# A nanobody against the protease inhibitor Inh

The target is the protease inhibitor Inh from Roseobacteraceae, possibly a single domain of it: MPVIRALALVFCATNVAAQETPVSPDVFLDLAENQTVTFMLDRTDLLVGEERFINRERSVWTRSDGSCAMGDITVRGAKLCFVYDDDPGTNHCWLPFEETGELFVRSTVNGQVQRIAGMEKRRLECLGEPLS

The starting nanobody (VHH) is: QVQLQESGGGLVQPGGSLRLSCAASGFTVGDSTMSWVRQAPGEGREWVSSINGNKNRKYYADSVKGRFTIARDNVKNTLYLLMDSLKSDDTAVYYCAKHTFDPGTVRMSTYWGQGTQVTVSS

Computed backbone of the complex, before any changes:
Amino acid sequence: MPVIRALALVFCATNVAAQETPVSPDVFLDLAENQTVTFMLDRTDLLVGEERFINRERSVWTRSDGSCAMGDITVRGAKLCFVYDDDPGTNHCWLPFEETGELFVRSTVNGQVQRIAGMEKRRLECLGEPLS
Amino acid sequence: QVQLQESGGGLVQPGGSLRLSCAASGFTVGDSTMSWVRQAPGEGREWVSSINGNKNRKYYADSVKGRFTIARDNVKNTLYLLMDSLKSDDTAVYYCAKHTFDPGTVRMSTYWGQGTQVTVSS
Repeated sequence: MPVIRALALVFCATNVAAQETPVSPDVFLDLAENQTVTFMLDRTDLLVGEERFINRERSVWTRSDGSCAMGDITVRGAKLCFVYDDDPGTNHCWLPFEETGELFVRSTVNGQVQRIAGMEKRRLECLGEPLS
Repeated sequence: QVQLQESGGGLVQPGGSLRLSCAASGFTVGDSTMSWVRQAPGEGREWVSSINGNKNRKYYADSVKGRFTIARDNVKNTLYLLMDSLKSDDTAVYYCAKHTFDPGTVRMSTYWGQGTQVTVSS
């Protein structure tokens, strides 16, 4: 298989495109703490969900389908990781980055990119009982 | 108007020390979130250390903890990276960066210096 030819960076035009600037998970948390953050799918207008960062260790995540969960936040090297109470066996880890003035996170599992489209002081709570 | 100028790089032997400086103008270092980011040839950018000026919080990548210290001098408006116990893996161009975030527009801008070369070799 001539994978080596693809490694020769035949994408020279893409090398002049905007570069991702890594953002420390702790710098991200400095911005997000005590904020409700709106996440869209990459560069689309499709809402993924909103997350209230109660503090640096705890969050409330609400999804576009109306479901919600409480989250535990950890920093693991360059990764910002979340475990939610409705799926406690799964650790969701993200790499924050900036590109052309926009703030993003990239999933370490499947590479999905989400864009931070809003950040404001606003209460966000799971209505009634936690989902699980 | 934001300007960052790194200095203090050079050639050093393994186990040696360097102090990098980042002279800033157009903003106050003490109020800013700033970072050191490095890039070795043929590799992506690697975050090294950050300081949140307003909260005086300092953060380090695992690869440099215990060896590197981020510091600032608000009188000189200068950010520092004190590097001890240098290894060949620390060879890179080191960039000073200033992060600006506008919550109203949800925009993050990163301003870069020109970089300073650090080479660790025997």

Numbering runs sequentially along each chain and follows no antibody scheme. Every structure and outcome here is a model's prediction, and none comes from an experiment.

The site combines a helix, strands and loops. The binder's CDR2 faces the target's acidic D26, D30 and E33. CDR3 covers the target's nonpolar L31, L103, I116 and M119 and reaches the stretch from E98 to E102. Framework residues meet the target loop from Q19 to S24.

Each mutant is built on, and compared with, the working design, meaning the best so far. At first this is the starting nanobody.

## CDR3 and the nonpolar patch

With M108I in CDR3, predicted affinity falls sharply. The binder's M108 rests against target E98 and L103, and its backbone hydrogen-bonds to that of target G101. The mutant cannot be placed reliably, so its contacts are unknown. Isoleucine branches close to the backbone and may fit poorly where flexible methionine lies.

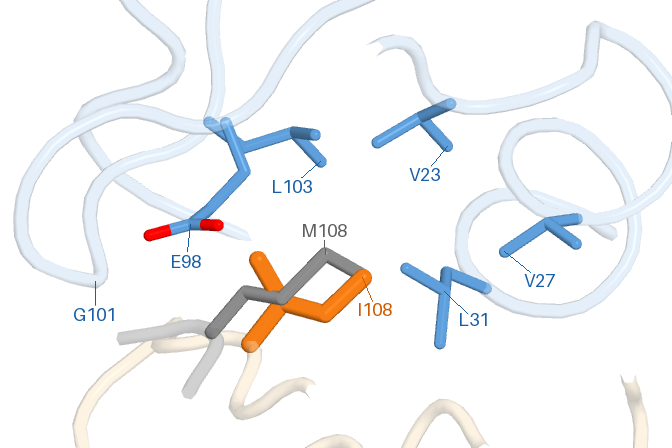
M108I, with the old side chain in gray, the new one in orange, and target V23, V27, L31, E98, G101 and L103 in blue. The close-ups each come from a single predicted structure, whose polar contacts are dashed; some don't hold up in repeat predictions, and the text doesn't count them.

F101Y, also in CDR3, is far inferior by the score. The original ring touches target L31 and M119, while the mutant has no dependable binding geometry. Tyrosine adds only a hydroxyl, which suggests that this nonpolar spot lacks room or a partner for it.

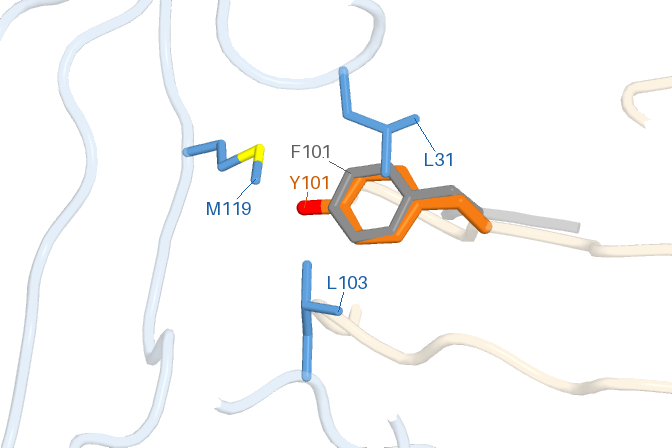
F101Y beside target L31, L103 and M119.

## Polar contacts of CDR2 and CDR3

Y59R in CDR2 makes predicted affinity fall steeply. The tyrosine lies against D26 and D30 of the target helix and hydrogen-bonds to D30. Arginine might seem suited to these acids, but the model finds no convincing complex. Crowding of positive charge near binder R57 and target R56 is one possible reason.

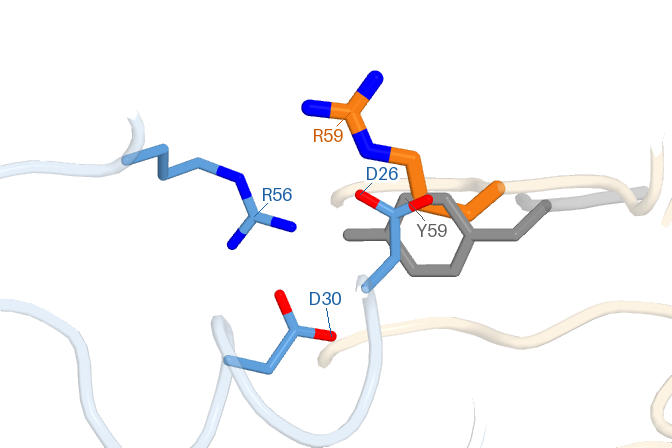
Y59R beside target D26, D30 and R56.

The CDR3 mutant T110Q is inferior by the score. Threonine hydrogen-bonds to target E98, and with glutamine the binder's placement becomes uncertain. Glutamine can also donate a hydrogen bond, but it may be too long for this one.

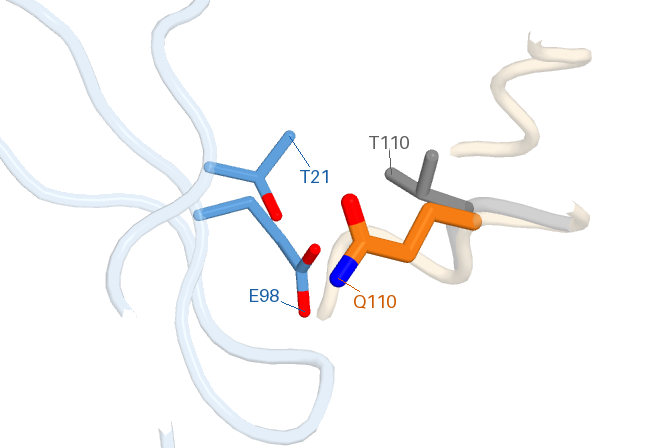
T110Q, laid onto the earlier design's pose, with target T21 and E98.

Back in CDR2, predicted affinity falls with Y59F. Phenylalanine keeps the ring but lacks the hydroxyl that bonds to target D30, and no reliable arrangement emerges. A bulky nonpolar ring may be a poor neighbour for the acids when it offers no hydrogen bond in return.

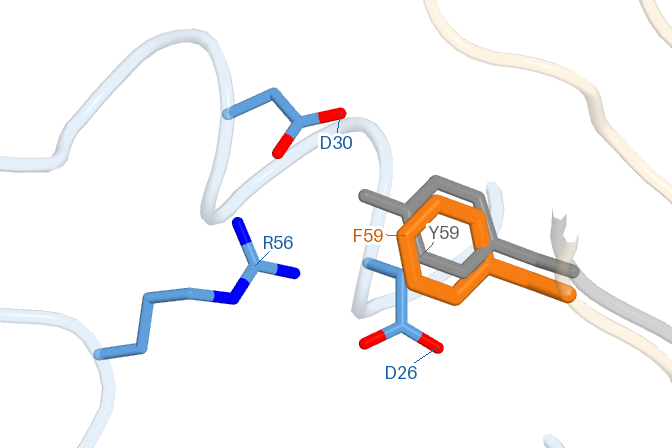
Y59F with target D26, D30 and R56.

S50Y, another CDR2 mutation, is inferior by the score. The serine only grazes target S24 and V27. Tyrosine may be too large for the space, although the mutant's position is too uncertain to show a clash.

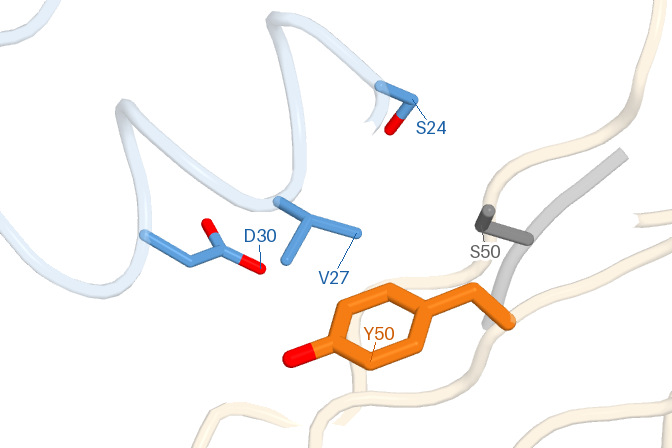
S50Y near target S24, V27 and D30.

## CDR3 along the target's strands

Predicted affinity falls a long way with F101M. The model no longer settles on a complex once the ring against target L31 and M119 is gone. Methionine is nonpolar too, so together with F101Y this suggests a need for a flat, wholly nonpolar side chain.

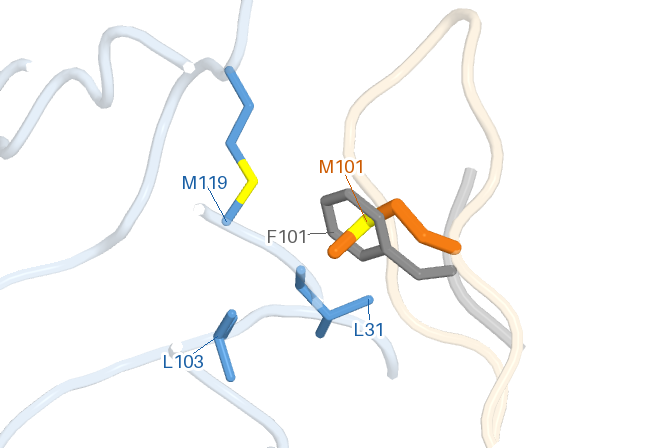
F101M with target L31, L103 and M119.

By the score, V106N is far inferior. The binder's valine sits on the target strand at I116, A117 and G118, whereas the mutant's contacts cannot be trusted. Asparagine is similar in size, but burying its amide would probably cost hydrogen bonds to water without replacing them.

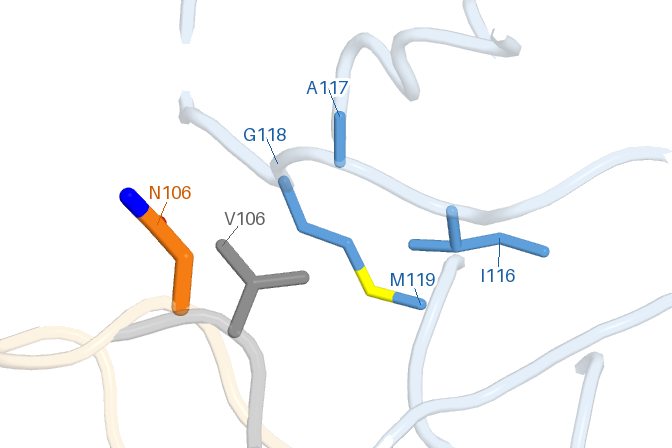
V106N beside target I116, A117, G118 and M119.

M108G brings a large fall in predicted affinity. It removes the side chain that meets target E98 and L103, and leaves the binding mode unresolved. Glycine could in principle keep the backbone bond to target G101, so the methionine side chain probably matters, through packing or by steadying the loop.

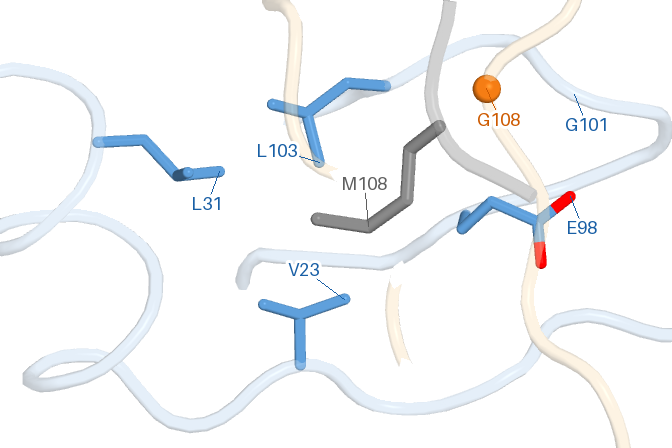
M108G, laid onto the earlier design's pose, with target V23, L31, E98, G101 and L103.

## Around the acidic helix and the strands

The CDR2 mutant Y59K is far inferior by the score. It gives up the tyrosine that contacts target D26 and D30, and yields no credible complex. Lysine and arginine agree here: nearby acids do not guarantee that a positive charge will help.

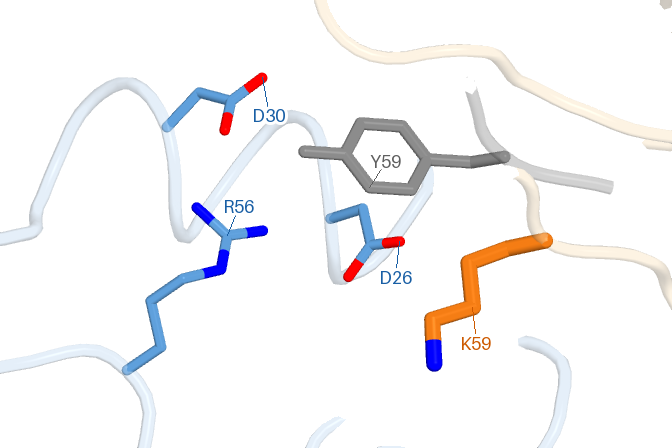
Y59K near target D26, D30 and R56.

With R107Q in CDR3, predicted affinity falls. The arginine hydrogen-bonds to the backbone of target T100, leans on G101 and forms a salt bridge with E102. Glutamine is shorter and neutral, so lost reach or charge could be responsible, but the mutant is too uncertainly placed to tell.

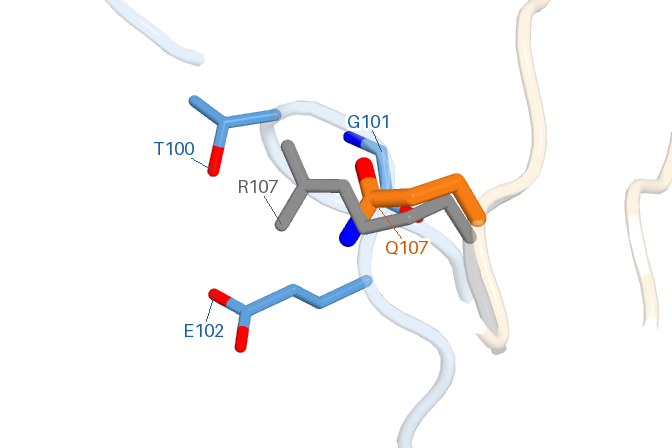
R107Q with target T100, G101 and E102.

V106L in CDR3 is inferior by the score, though less so than V106N. It is unclear whether valine's contacts with target I116 to G118 survive, since no firm placement results. Staying nonpolar seems to soften the loss, while valine's compact shape appears to suit the strand better.

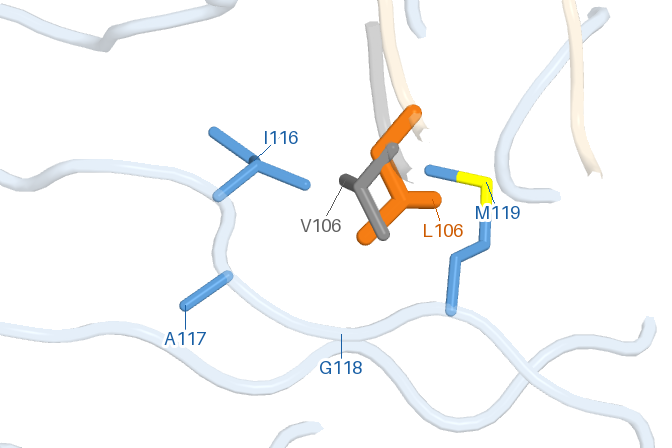
V106L beside target I116, A117, G118 and M119.

With Y59G in CDR2, predicted affinity rises. Glycine gives up the hydrogen bond to target D30 and hardly reaches D26, but binder R57 now settles against target D26 and R56. The tyrosine's bond is therefore dispensable. Removing the side chain may free room for R57, which phenylalanine, arginine and lysine would not do. Y59G is carried into the working design.

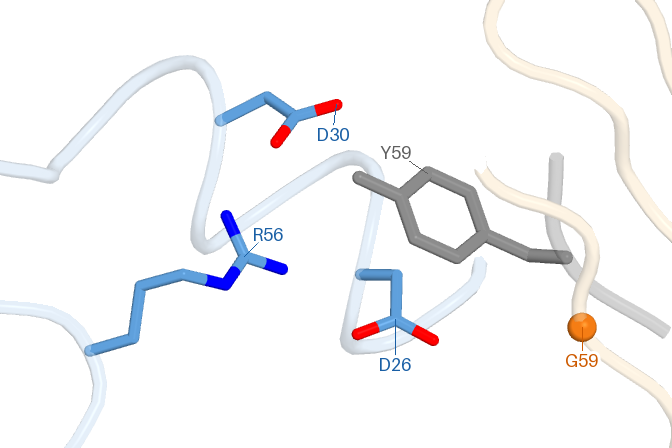
Y59G with target D26, D30 and R56.

## The middle of CDR3

P103F is far superior by the score. Proline makes no consistent contact with the target, whereas phenylalanine lies against target L31, Q35 and M119. Binder F101 also touches L31 and M119, so the new ring plausibly enlarges an existing nonpolar cluster. Losing proline's backbone constraint may contribute as well. The working design now carries Y59G/P103F.

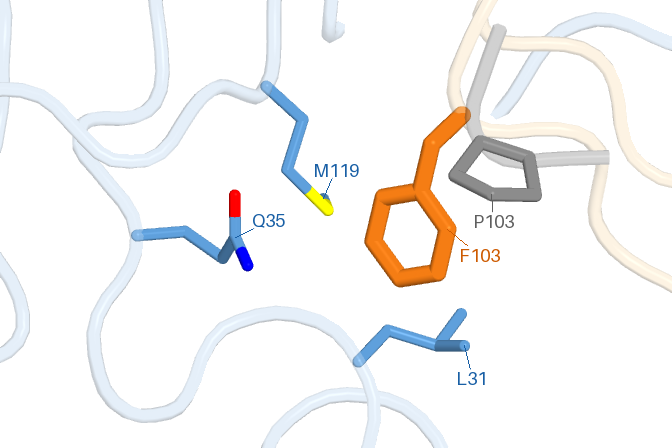
P103F beside target L31, Q35 and M119.

Predicted affinity falls with R107N. In this working design the arginine no longer has its salt bridge to target E102, but it still touches G101 and bonds to the backbone of T100. Asparagine keeps only the G101 contact. As with glutamine, a shorter side chain may be unable to reach that backbone.

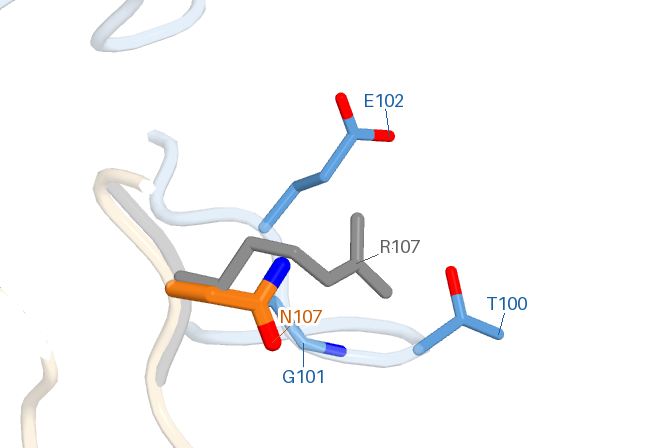
R107N with target T100, G101 and E102.

## Beside the target loop from Q19 to S24

S50G in CDR2 is far inferior by the score. The working design's serine now hydrogen-bonds to target S24, while glycine makes no lasting contact. Elsewhere, binder F103 loses touch with target Q35, and binder M108 gains contact with target V23. Taken with S50Y, this suggests that the position needs a small side chain able to form a hydrogen bond.

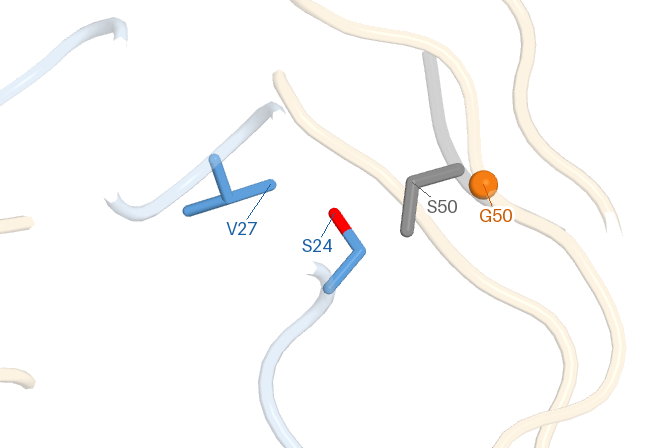
S50G near target S24 and V27.

For T110D in CDR3, predicted affinity falls sharply. Threonine rests on target T21 and hydrogen-bonds to E98. Aspartate loses both contacts and puts a negative charge near E98, and binder V37 also parts from target P22. Repulsion probably compounds the loss of the hydrogen bond.

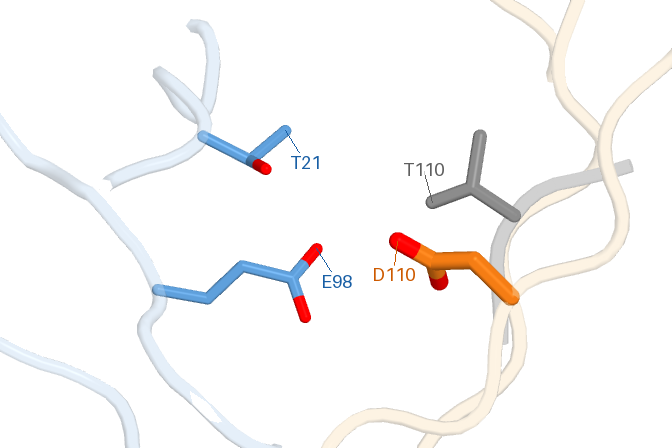
T110D with target T21 and E98.

## The whole interface

The best design overall is Y59G/P103F, whose predicted affinity is far above that of the start and whose interface is modelled with confidence.

Its sequence is: QVQLQESGGGLVQPGGSLRLSCAASGFTVGDSTMSWVRQAPGEGREWVSSINGNKNRKGYADSVKGRFTIARDNVKNTLYLLMDSLKSDDTAVYYCAKHTFDFGTVRMSTYWGQGTQVTVSS

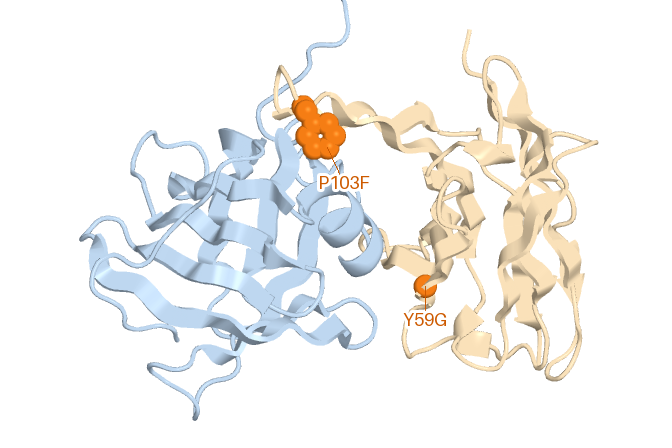
The whole final complex, with the target in pale blue, the binder in pale orange, and the Y59G/P103F positions as orange spheres.

The predictions favor a binder whose CDR3 covers the target's nonpolar surface with closely fitting side chains. That means phenylalanines at 101 and 103 over target L31 and M119, a compact valine at 106 on I116 to G118, and methionine at 108 against E98 and L103. Even conservative replacements at 101, 106 and 108 are disfavored.

Around this core, they favor polar groups of suitable reach: binder S50 for target S24, binder T110 for target E98, and the long binder R107 for the backbone of target T100. At binder position 59, glycine does best of the residues tried, apparently by leaving room for R57. Binder N52, K55 and R57 meet target D30 and E33, and framework V37, R45, W47 and W112 line the target's Q19 to S24 loop, though no mutant tests these positions.

The predictions argue against added polarity at 101 or 106, a positive charge at 59, a negative charge at 110, a shorter side chain at 107, and either a bulky side chain or none at 50.